Designing a minibinder for a nuclear transport factor 2 family protein

The target is a nuclear transport factor 2 family protein from Pseudomonadota, with this sequence: MSSEVSAVEKMLQVYFDGLYEGDTKKLGEAFHPASHLYAAAGDGKATDWPRGEWFKMVEGRPSGKAKGSARADRIVSIDFSGPTTAIAKVECQLPPRYFTDYLTLLKVDGRWQIISKTFHTVTKES

The binder has 66 residues and three helices, and starts as: QRSVADLTPEERRRARRNARLAYRGIRYLLRRGALSRRRARRLVRQVRQAMRDGRNPADVLGELTH

A model of the two together, with the target as the first chain:
């Protein structure tokens, strides 16, 4: 399974790079077309972003690269259920925002891809 | 407050496009039940303030759109 760990780590690096650069081509390599993003929104509500709607927001917002933001990407854990299914816990930042992601992963057509991103944001401003 | 008059015409067009994207995101989240009406109104005010300040208004949704 070390080759599967390496394959997931390589895909996660594409995710981190795509996110920091605001590069939806890289993000499209990491995220399956059917993927969704979820977070608690407050007031007992949850956000649900299909990948396509999320890409529109990514393309329109300032990227971390464009802002010159400090980067601190980290893979916390990767847990495999079997040959096609895993979850990764990762951390990244776009100060003043700091993110923890739970990324559910599928291996589809020989490629590991994110099918779900559930995340928590901490905002630290002075 | 910084003024929109500090922006070039191209920067103003880009800012308007980005404001439309932010409003699209707010409307989307409202329709999906992910925002209270009160929070949505606050976000709309923040989009307007970013426009007045010459900041990219799409960044207003940053914590929700990671």
């Amino acid at each position: 399974m070390s080759s599967e760990v390496s394959a997931v780590e390589k895909m996660l690096q594409v995710y981190f790079d795509g996110l920091y650069e605001g590069d939806t081509k890289k993000l499209g390599e990491a995220f399956h077309p059917a993927s969704h993003l979820y977070a608690a929104a407050g007031d007992g509500k949850a956000t649900d972003w299909p990948r396509g709607e999320w890409f529109k927001m990514v393309e329109g917002r300032p990227s971390g690269k464009a802002k010159g933001s400090a980067r601190a990407d980290r893979i916390v854990s990767i847990d495999f259920s079997g040959p096609t299914t895993a979850i990764a816990k990762v951390e990244c930042q776009l100060p003043p925002r700091y993110f923890t992601d739970y990324l559910t992963l599928l291996k589809v057509d020989g490629r590991w891809q994110i099918i779900s991103k559930t995340f928590h944001t901490v905002t630290k401003e002075s | 407050q910084r003024s929109v008059a500090d922006l070039t015409p191209e920067e103003r067009r880009r800012a308007r496009r980005n404001a439309r994207l932010a409003y699209r995101g707010i409307r989307y989240l409202l329709r999906r039940g992910a925002l209270s009406r009160r929070r949505a109104r606050r976000l709309v005010r923040q989009v307007r303030q970013a426009m007045r300040d010459g900041r990219n208004p799409a960044d207003v949704l940053g914590e929700l759109t990671h």

The target's site mixes nonpolar side chains, including L19, W49, M57, F99 and F119, with charged ones such as D43, E53, R61, R97, D101 and K117. It also takes in the strand from K45 to P50.

All structures and binding effects here are computed, not measured. Each mutant is compared with the parent sequence, meaning the best design so far, and every swap is in the binder.

Problem 1. What does R24D, a charge reversal in helix 1, do?

Solution. Predicted binding is about the same. R24 forms a salt bridge with target E53 but also lies against the positive target K56, while aspartate makes no lasting contact. Losing an attraction and a repulsion together may even out.

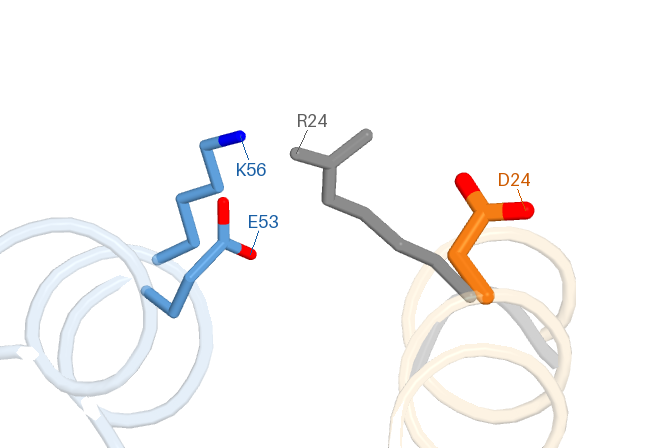
R24D is shown by target E53 and K56, with the old side chain gray, the new one orange and target residues blue. In every panel, a dashed line is a polar contact in that particular model; a bond that most other predictions lack is treated as absent in the text.

Problem 2. R39K keeps a positive charge in helix 2. How does it fare?

Solution. The predicted effect is neutral. Arginine hydrogen-bonds to the backbone of target A41, whereas lysine rests against target D43. Elsewhere the binder gains packing and loses backbone-directed hydrogen bonds, with no apparent net benefit.

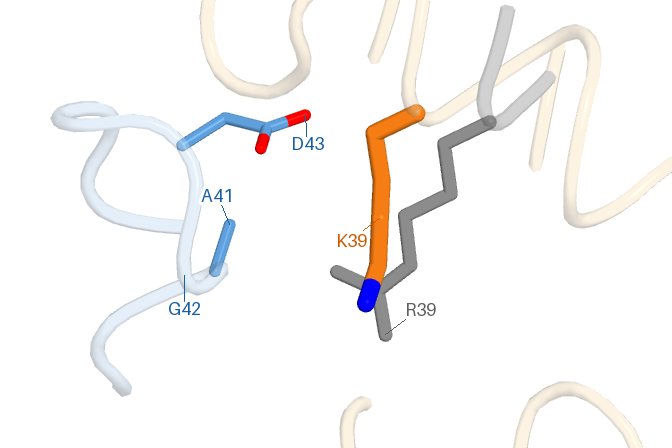
R39K is shown with target A41, G42 and D43.

Problem 3. What follows from L29Y in helix 1?

Solution. The swap is predicted to weaken binding. L29 sits against target T47 and W49, and the mutant cannot be placed reliably on the target. A likely reading is that tyrosine's longer, polar-tipped side chain does not fit the space leucine fills.

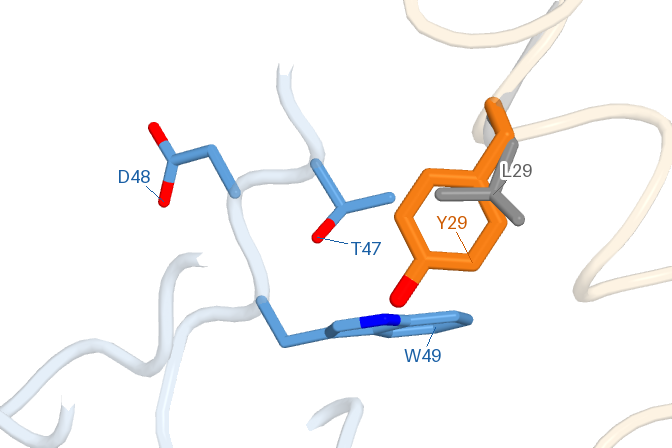
L29Y is laid onto the parent's pose beside target T47, D48 and W49.

Problem 4. Does shortening a loop side chain with L35V matter?

Solution. Predicted binding hardly moves. Leucine and valine both only graze target K45, so there seems to be little packing to lose.

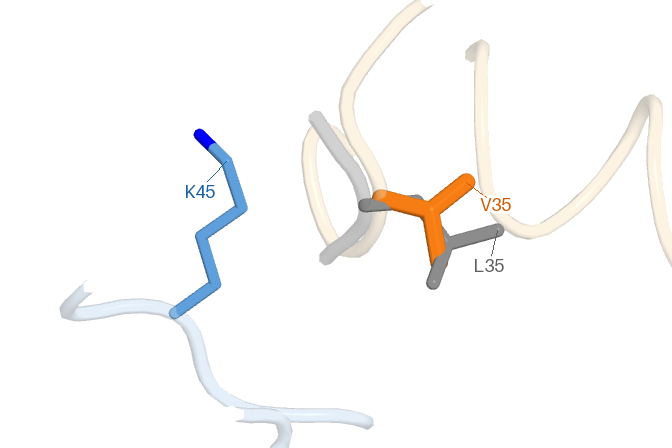
L35V appears next to target K45.

Problem 5. L61R puts a charge into helix 3. What is the effect?

Solution. The predicted effect is negative. Binder L61 only brushes target M57, and the mutant has no dependable bound arrangement. So light a contact does not explain the loss. Perhaps leucine supports the binder's fold, or arginine is poorly tolerated near the target's own positive R61.

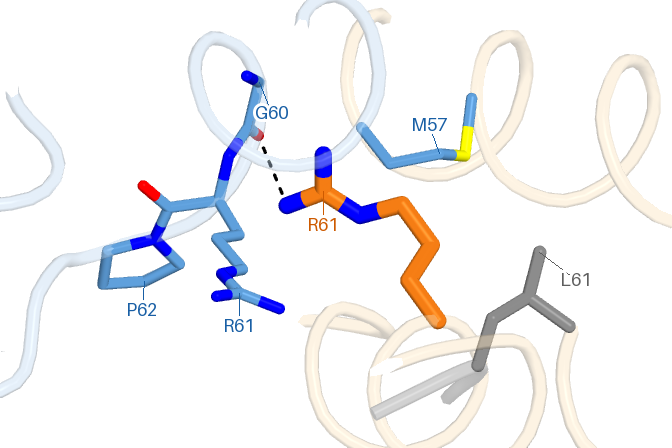
Binder swap L61R is shown with target M57, G60, R61 and P62.

Problem 6. What does adding a small polar side chain to helix 3 with G62S do?

Solution. It leaves predicted binding much as it is. Serine hydrogen-bonds to target R97, which glycine scarcely reaches. Such a bond may earn little when it replaces bonds to water.

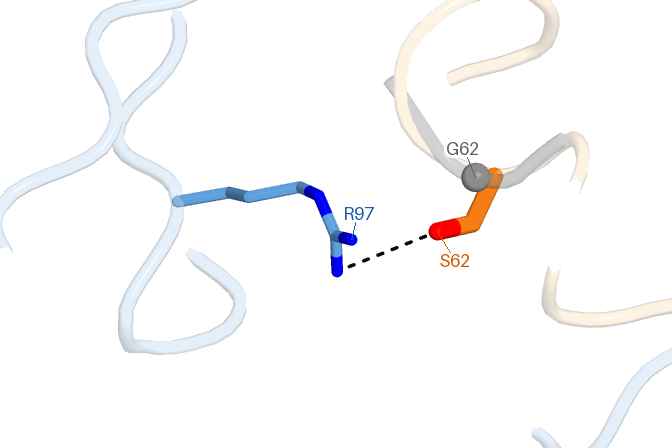
G62S appears beside target R97.

Problem 7. How does D59I, an acid-to-hydrophobe swap in helix 3, compare?

Solution. The mutant is predicted to bind about as well as the parent sequence. It gives up a salt bridge with target R97 and packing on target P62. Meanwhile binder L21 settles against target G60, and binder L61 against target M57 and R61, which may compensate.

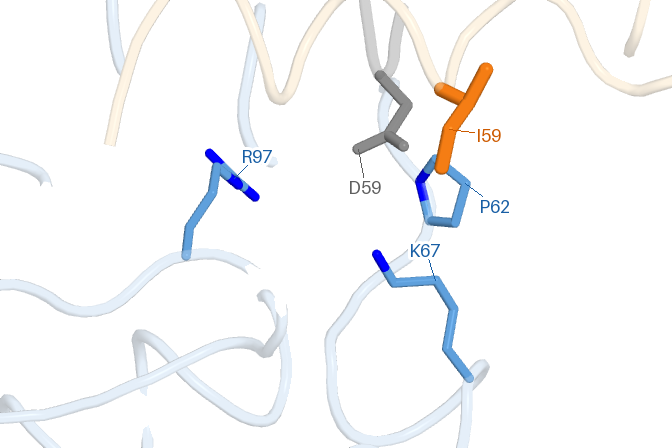
D59I is shown with target P62, K67 and R97.

Problem 8. What happens when E63P places proline near the end of helix 3?

Solution. There is no clear predicted change. Proline keeps glutamate's packing and backbone hydrogen bond with target T121 and also meets target R97. Proline often disrupts helices, but here little helix remains to disrupt.

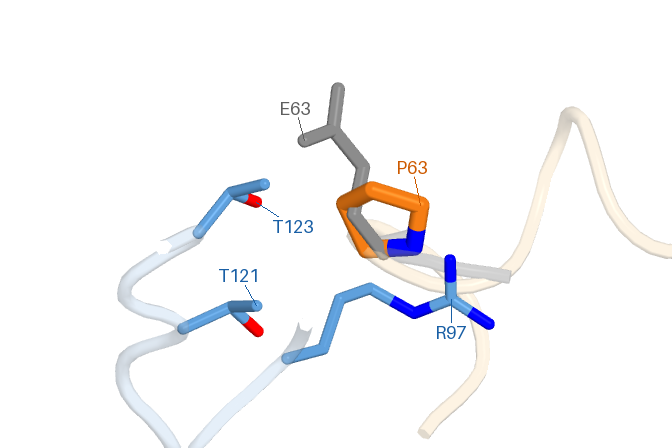
E63P is shown with target R97, T121 and T123.

Problem 9. H66D makes the binder's last side chain acidic. What results?

Solution. The predicted effect is neutral. Histidine nestles among target L19, F99, K117 and F119 and hydrogen-bonds to target D101 and K117. Aspartate keeps that packing except at L19 and forms a salt bridge with K117, but sits near the negative D101. The gain and the costs plausibly cancel.

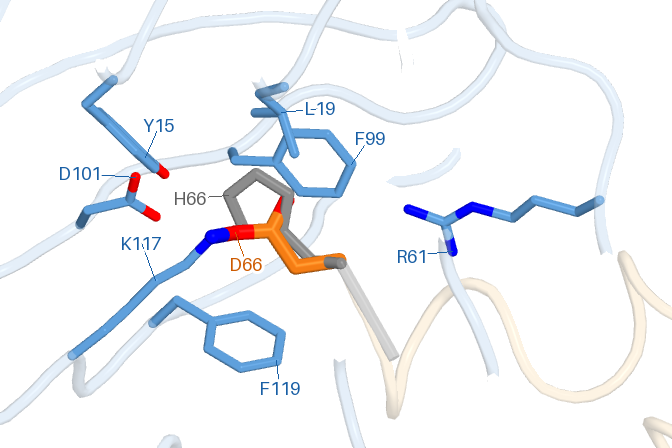
H66D is shown among target L19, F99, D101, K117 and F119.

Problem 10. What does the branched, nonpolar side chain of E63V do in helix 3?

Solution. Predicted binding stays level. Valine lies against target R97 and T121, but the backbone hydrogen bond to T121 disappears. Removing this negative charge evidently brings no benefit by itself.

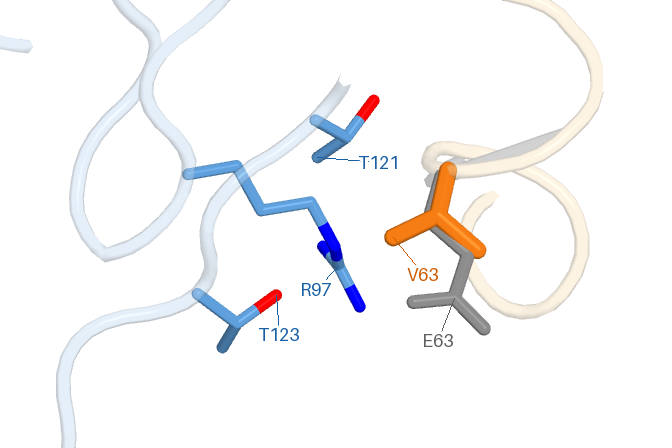
E63V appears with target R97, T121 and T123.

Problem 11. D59E/H66F lengthens an acid in helix 3 and changes the terminal ring. How does the pair fare?

Solution. Together the swaps are predicted to weaken binding. In the parent sequence, D59 pairs with target R97 and H66 hydrogen-bonds to target D101 and K117, while the mutant's placement is too uncertain to read. Phenylalanine offers those charged neighbors no polar group, unlike histidine or aspartate. That could explain the loss, but neither swap is tested alone.

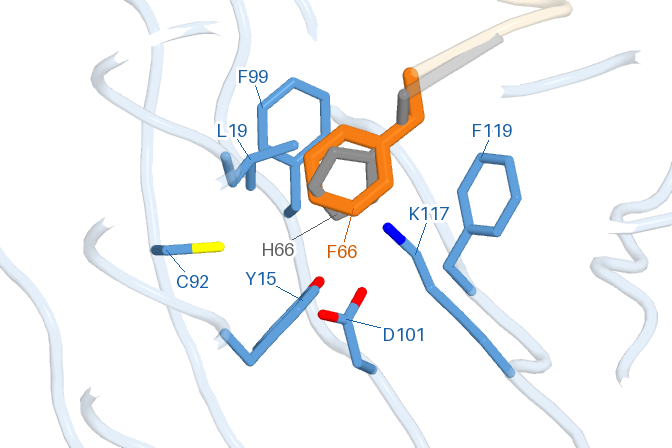
H66F is shown among target L19, F99, D101, K117 and F119.

Problem 12. Does moving a side-chain branch in helix 1 with L21I matter?

Solution. The prediction is essentially unchanged. Leucine skims target K56, M57 and G60, and isoleucine sits more firmly on M57 and G60. Leucine makes the same packing in several other neutral mutants, so it seems insufficient alone.

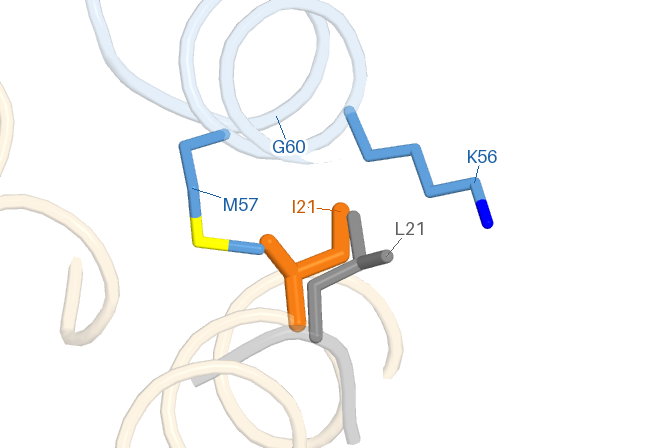
L21I is shown with target K56, M57 and G60.

Problem 13. What comes of G25A/E63D, which adds a methyl group in helix 1 and shortens an acid in helix 3?

Solution. The net predicted effect is neutral. Alanine fills in against target W49 and M57, and aspartate keeps glutamate's contacts with target T121. However, binder R24 loses its salt bridge to target E53, and binder Y28 its hydrogen bond to target D48, possibly offsetting the new packing.

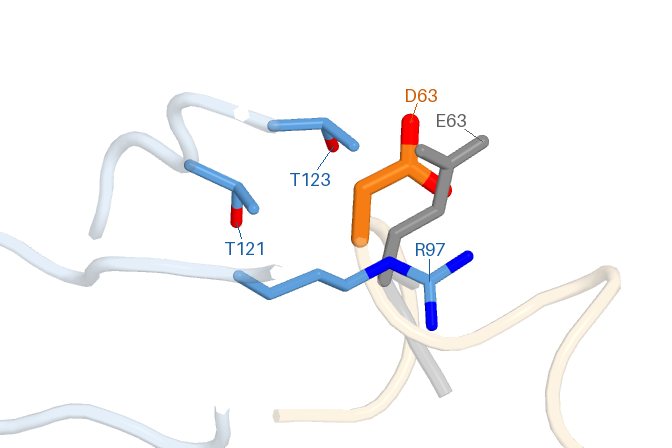
E63D appears with target R97, T121 and T123.

Problem 14. How does the larger, aromatic side chain of L21F do in helix 1?

Solution. Predicted binding is again similar. The ring rests on target G60 without engaging target M57, so its extra bulk appears to find little extra surface.

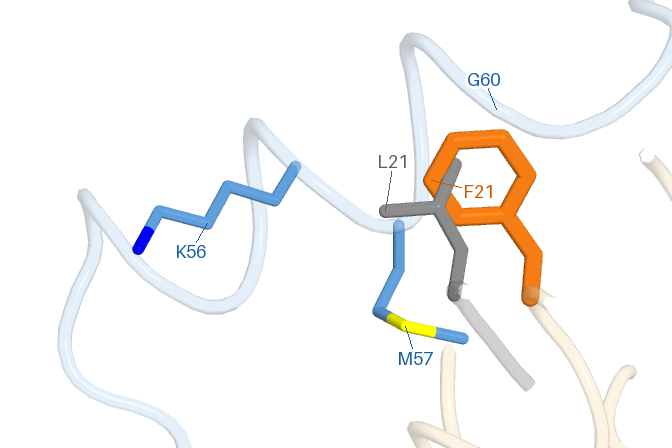
L21F is shown beside target K56, M57 and G60.

Problem 15. What is the effect of E63L in helix 3?

Solution. The swap is predicted to strengthen binding, and it joins the parent sequence. Leucine drops glutamate's contacts with target T121 and only grazes target R97. Binder L21 gains packing on target M57 and G60, while binder Y28 loses its bond to target D48. These contacts do not explain the gain. Since proline, valine and aspartate are all neutral here, one possibility is that leucine helps by being both uncharged and well suited to a helix.

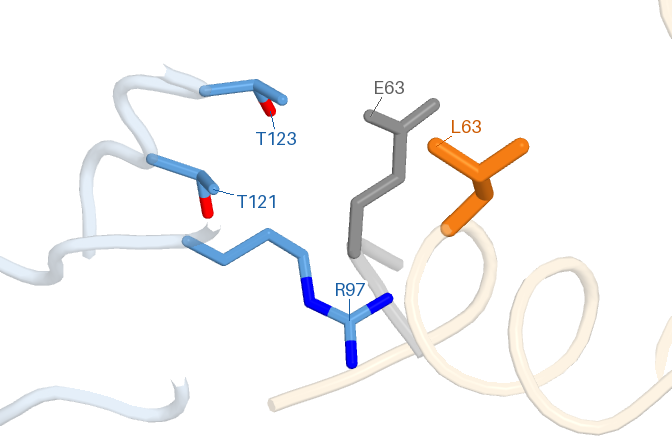
E63L is shown with target R97, T121 and T123.

Problem 16. A5G removes a methyl group from the binder's opening loop. What follows?

Solution. The predicted effect is positive, and A5G is carried forward with E63L. Neither residue has a lasting contact with the target. Elsewhere, the backbone of binder T65 gains a hydrogen bond to target R61, and binder Y28 leaves target P50. Glycine's flexibility might act indirectly, but the cause is unclear.

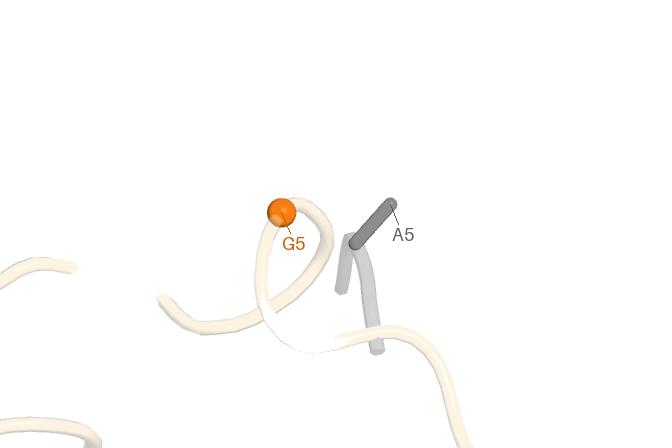
A5G is shown with the old binder laid onto the new pose and no target residue near enough to draw.

Problem 17. What do the small polar side chains of R32N/A34S do at the end of helix 1 and in the following loop?

Solution. This pair is predicted to strengthen binding, and both swaps enter the parent sequence. Before, R32 hydrogen-bonds to the backbone of target A46, and A34 lightly touches target A41 and T47. Now N32 bonds to the backbone of target D48, while S34 bonds to the backbones of target A46 and D48 and lies against T47. Short polar side chains seem to suit this strand's accessible backbone, though the credit cannot be divided between them.

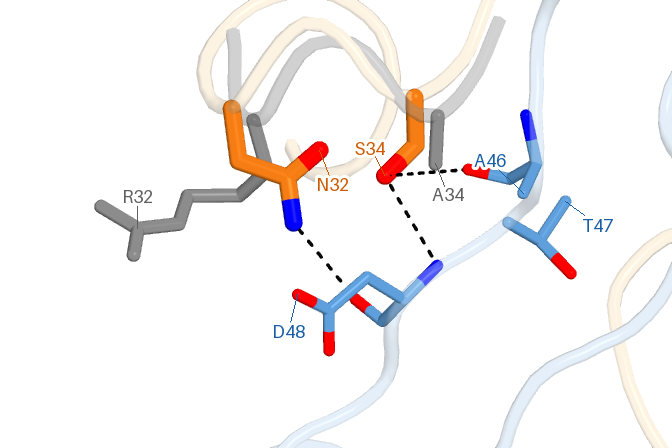
R32N/A34S is shown by target A46, T47 and D48, with the old binder laid onto the new pose.

Problem 18. Y28F removes a hydroxyl from helix 1. Does it matter?

Solution. The predicted effect is negative, so tyrosine stays. Both rings lie against target W49, P50 and E53, and tyrosine's earlier bond to target D48 is already absent from the parent sequence. The contacts leave the loss unexplained, although a hydroxyl may suit this partly polar patch.

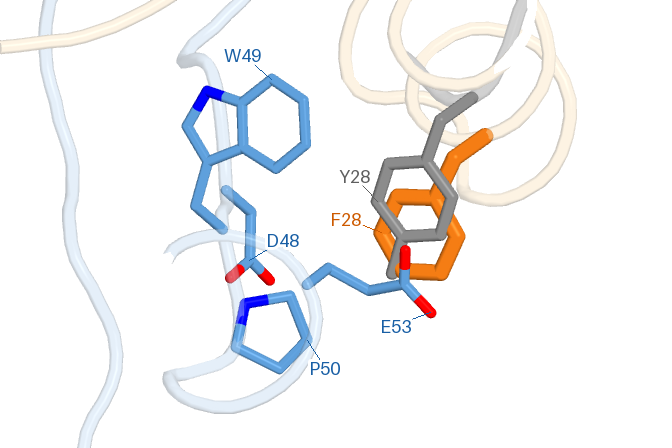
Y28F appears with target D48, W49, P50 and E53.

Problem 19. How does L21I/Y28V, with both swaps in helix 1, compare?

Solution. The mutant is predicted to weaken binding and is not kept. Valine reaches target E53 but loses target W49 and P50, while isoleucine keeps target M57 and trades target G60 and R61 for K56. Binder L29 also leaves target T47, and binder S36 leaves target D43. The missing ring is the likelier cause, since L21I alone is neutral, though that comparison uses an earlier parent sequence.

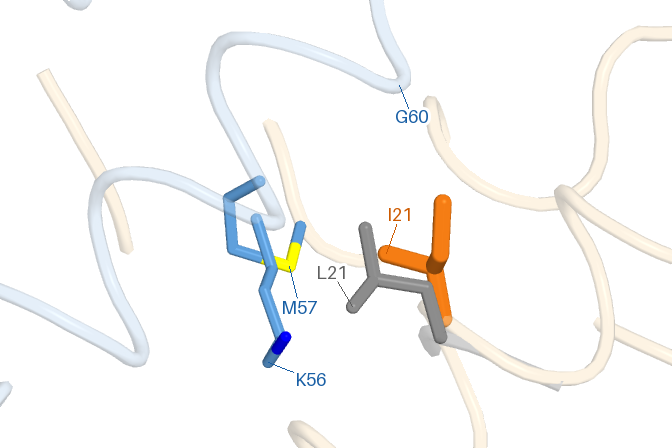
L21I is shown by target K56, M57 and G60, with the old binder laid onto the new pose.

The best design carries A5G/R32N/A34S/E63L, has a confidently modelled interface and is predicted to bind far better than the start: QRSVGDLTPEERRRARRNARLAYRGIRYLLRNGSLSRRRARRLVRQVRQAMRDGRNPADVLGLLTH

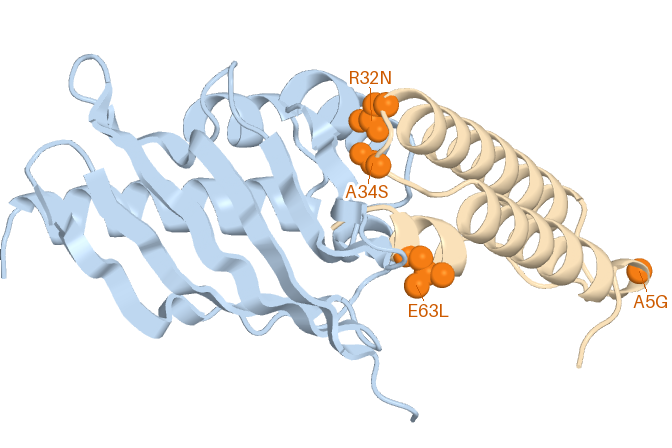
The final complex shows the target in pale blue and the binder in pale orange, with side chains that differ from the start as orange spheres.

The predictions favor a binder that covers the target's T47, W49, P50 and M57 from helix 1. This means tyrosine at binder position 28, leucine at 29 and a hydrophobic residue at 21, where leucine, isoleucine and phenylalanine perform alike. Beside that patch, they favor the short polar pair N32 and S34, bonding to the backbone of target A46 and D48. Binder S36, R38 and R39 extend the interface around target D43 with polar and positive side chains.

At the binder's far end, L61 meets target R61, L64 and T65 engage target W49, and H66 sits among target L19, F99, K117 and F119 while bonding to D101. Aspartate is also tolerated at 66. Leucine at 63 and glycine at 5 are favored without a clear contact to explain them, and the starting salt bridges from binder positions 24 and 59 appear individually dispensable.

The predictions argue against tyrosine at 29, arginine at 61 and phenylalanine at 28 in the binder, and against the combinations D59E/H66F and L21I/Y28V.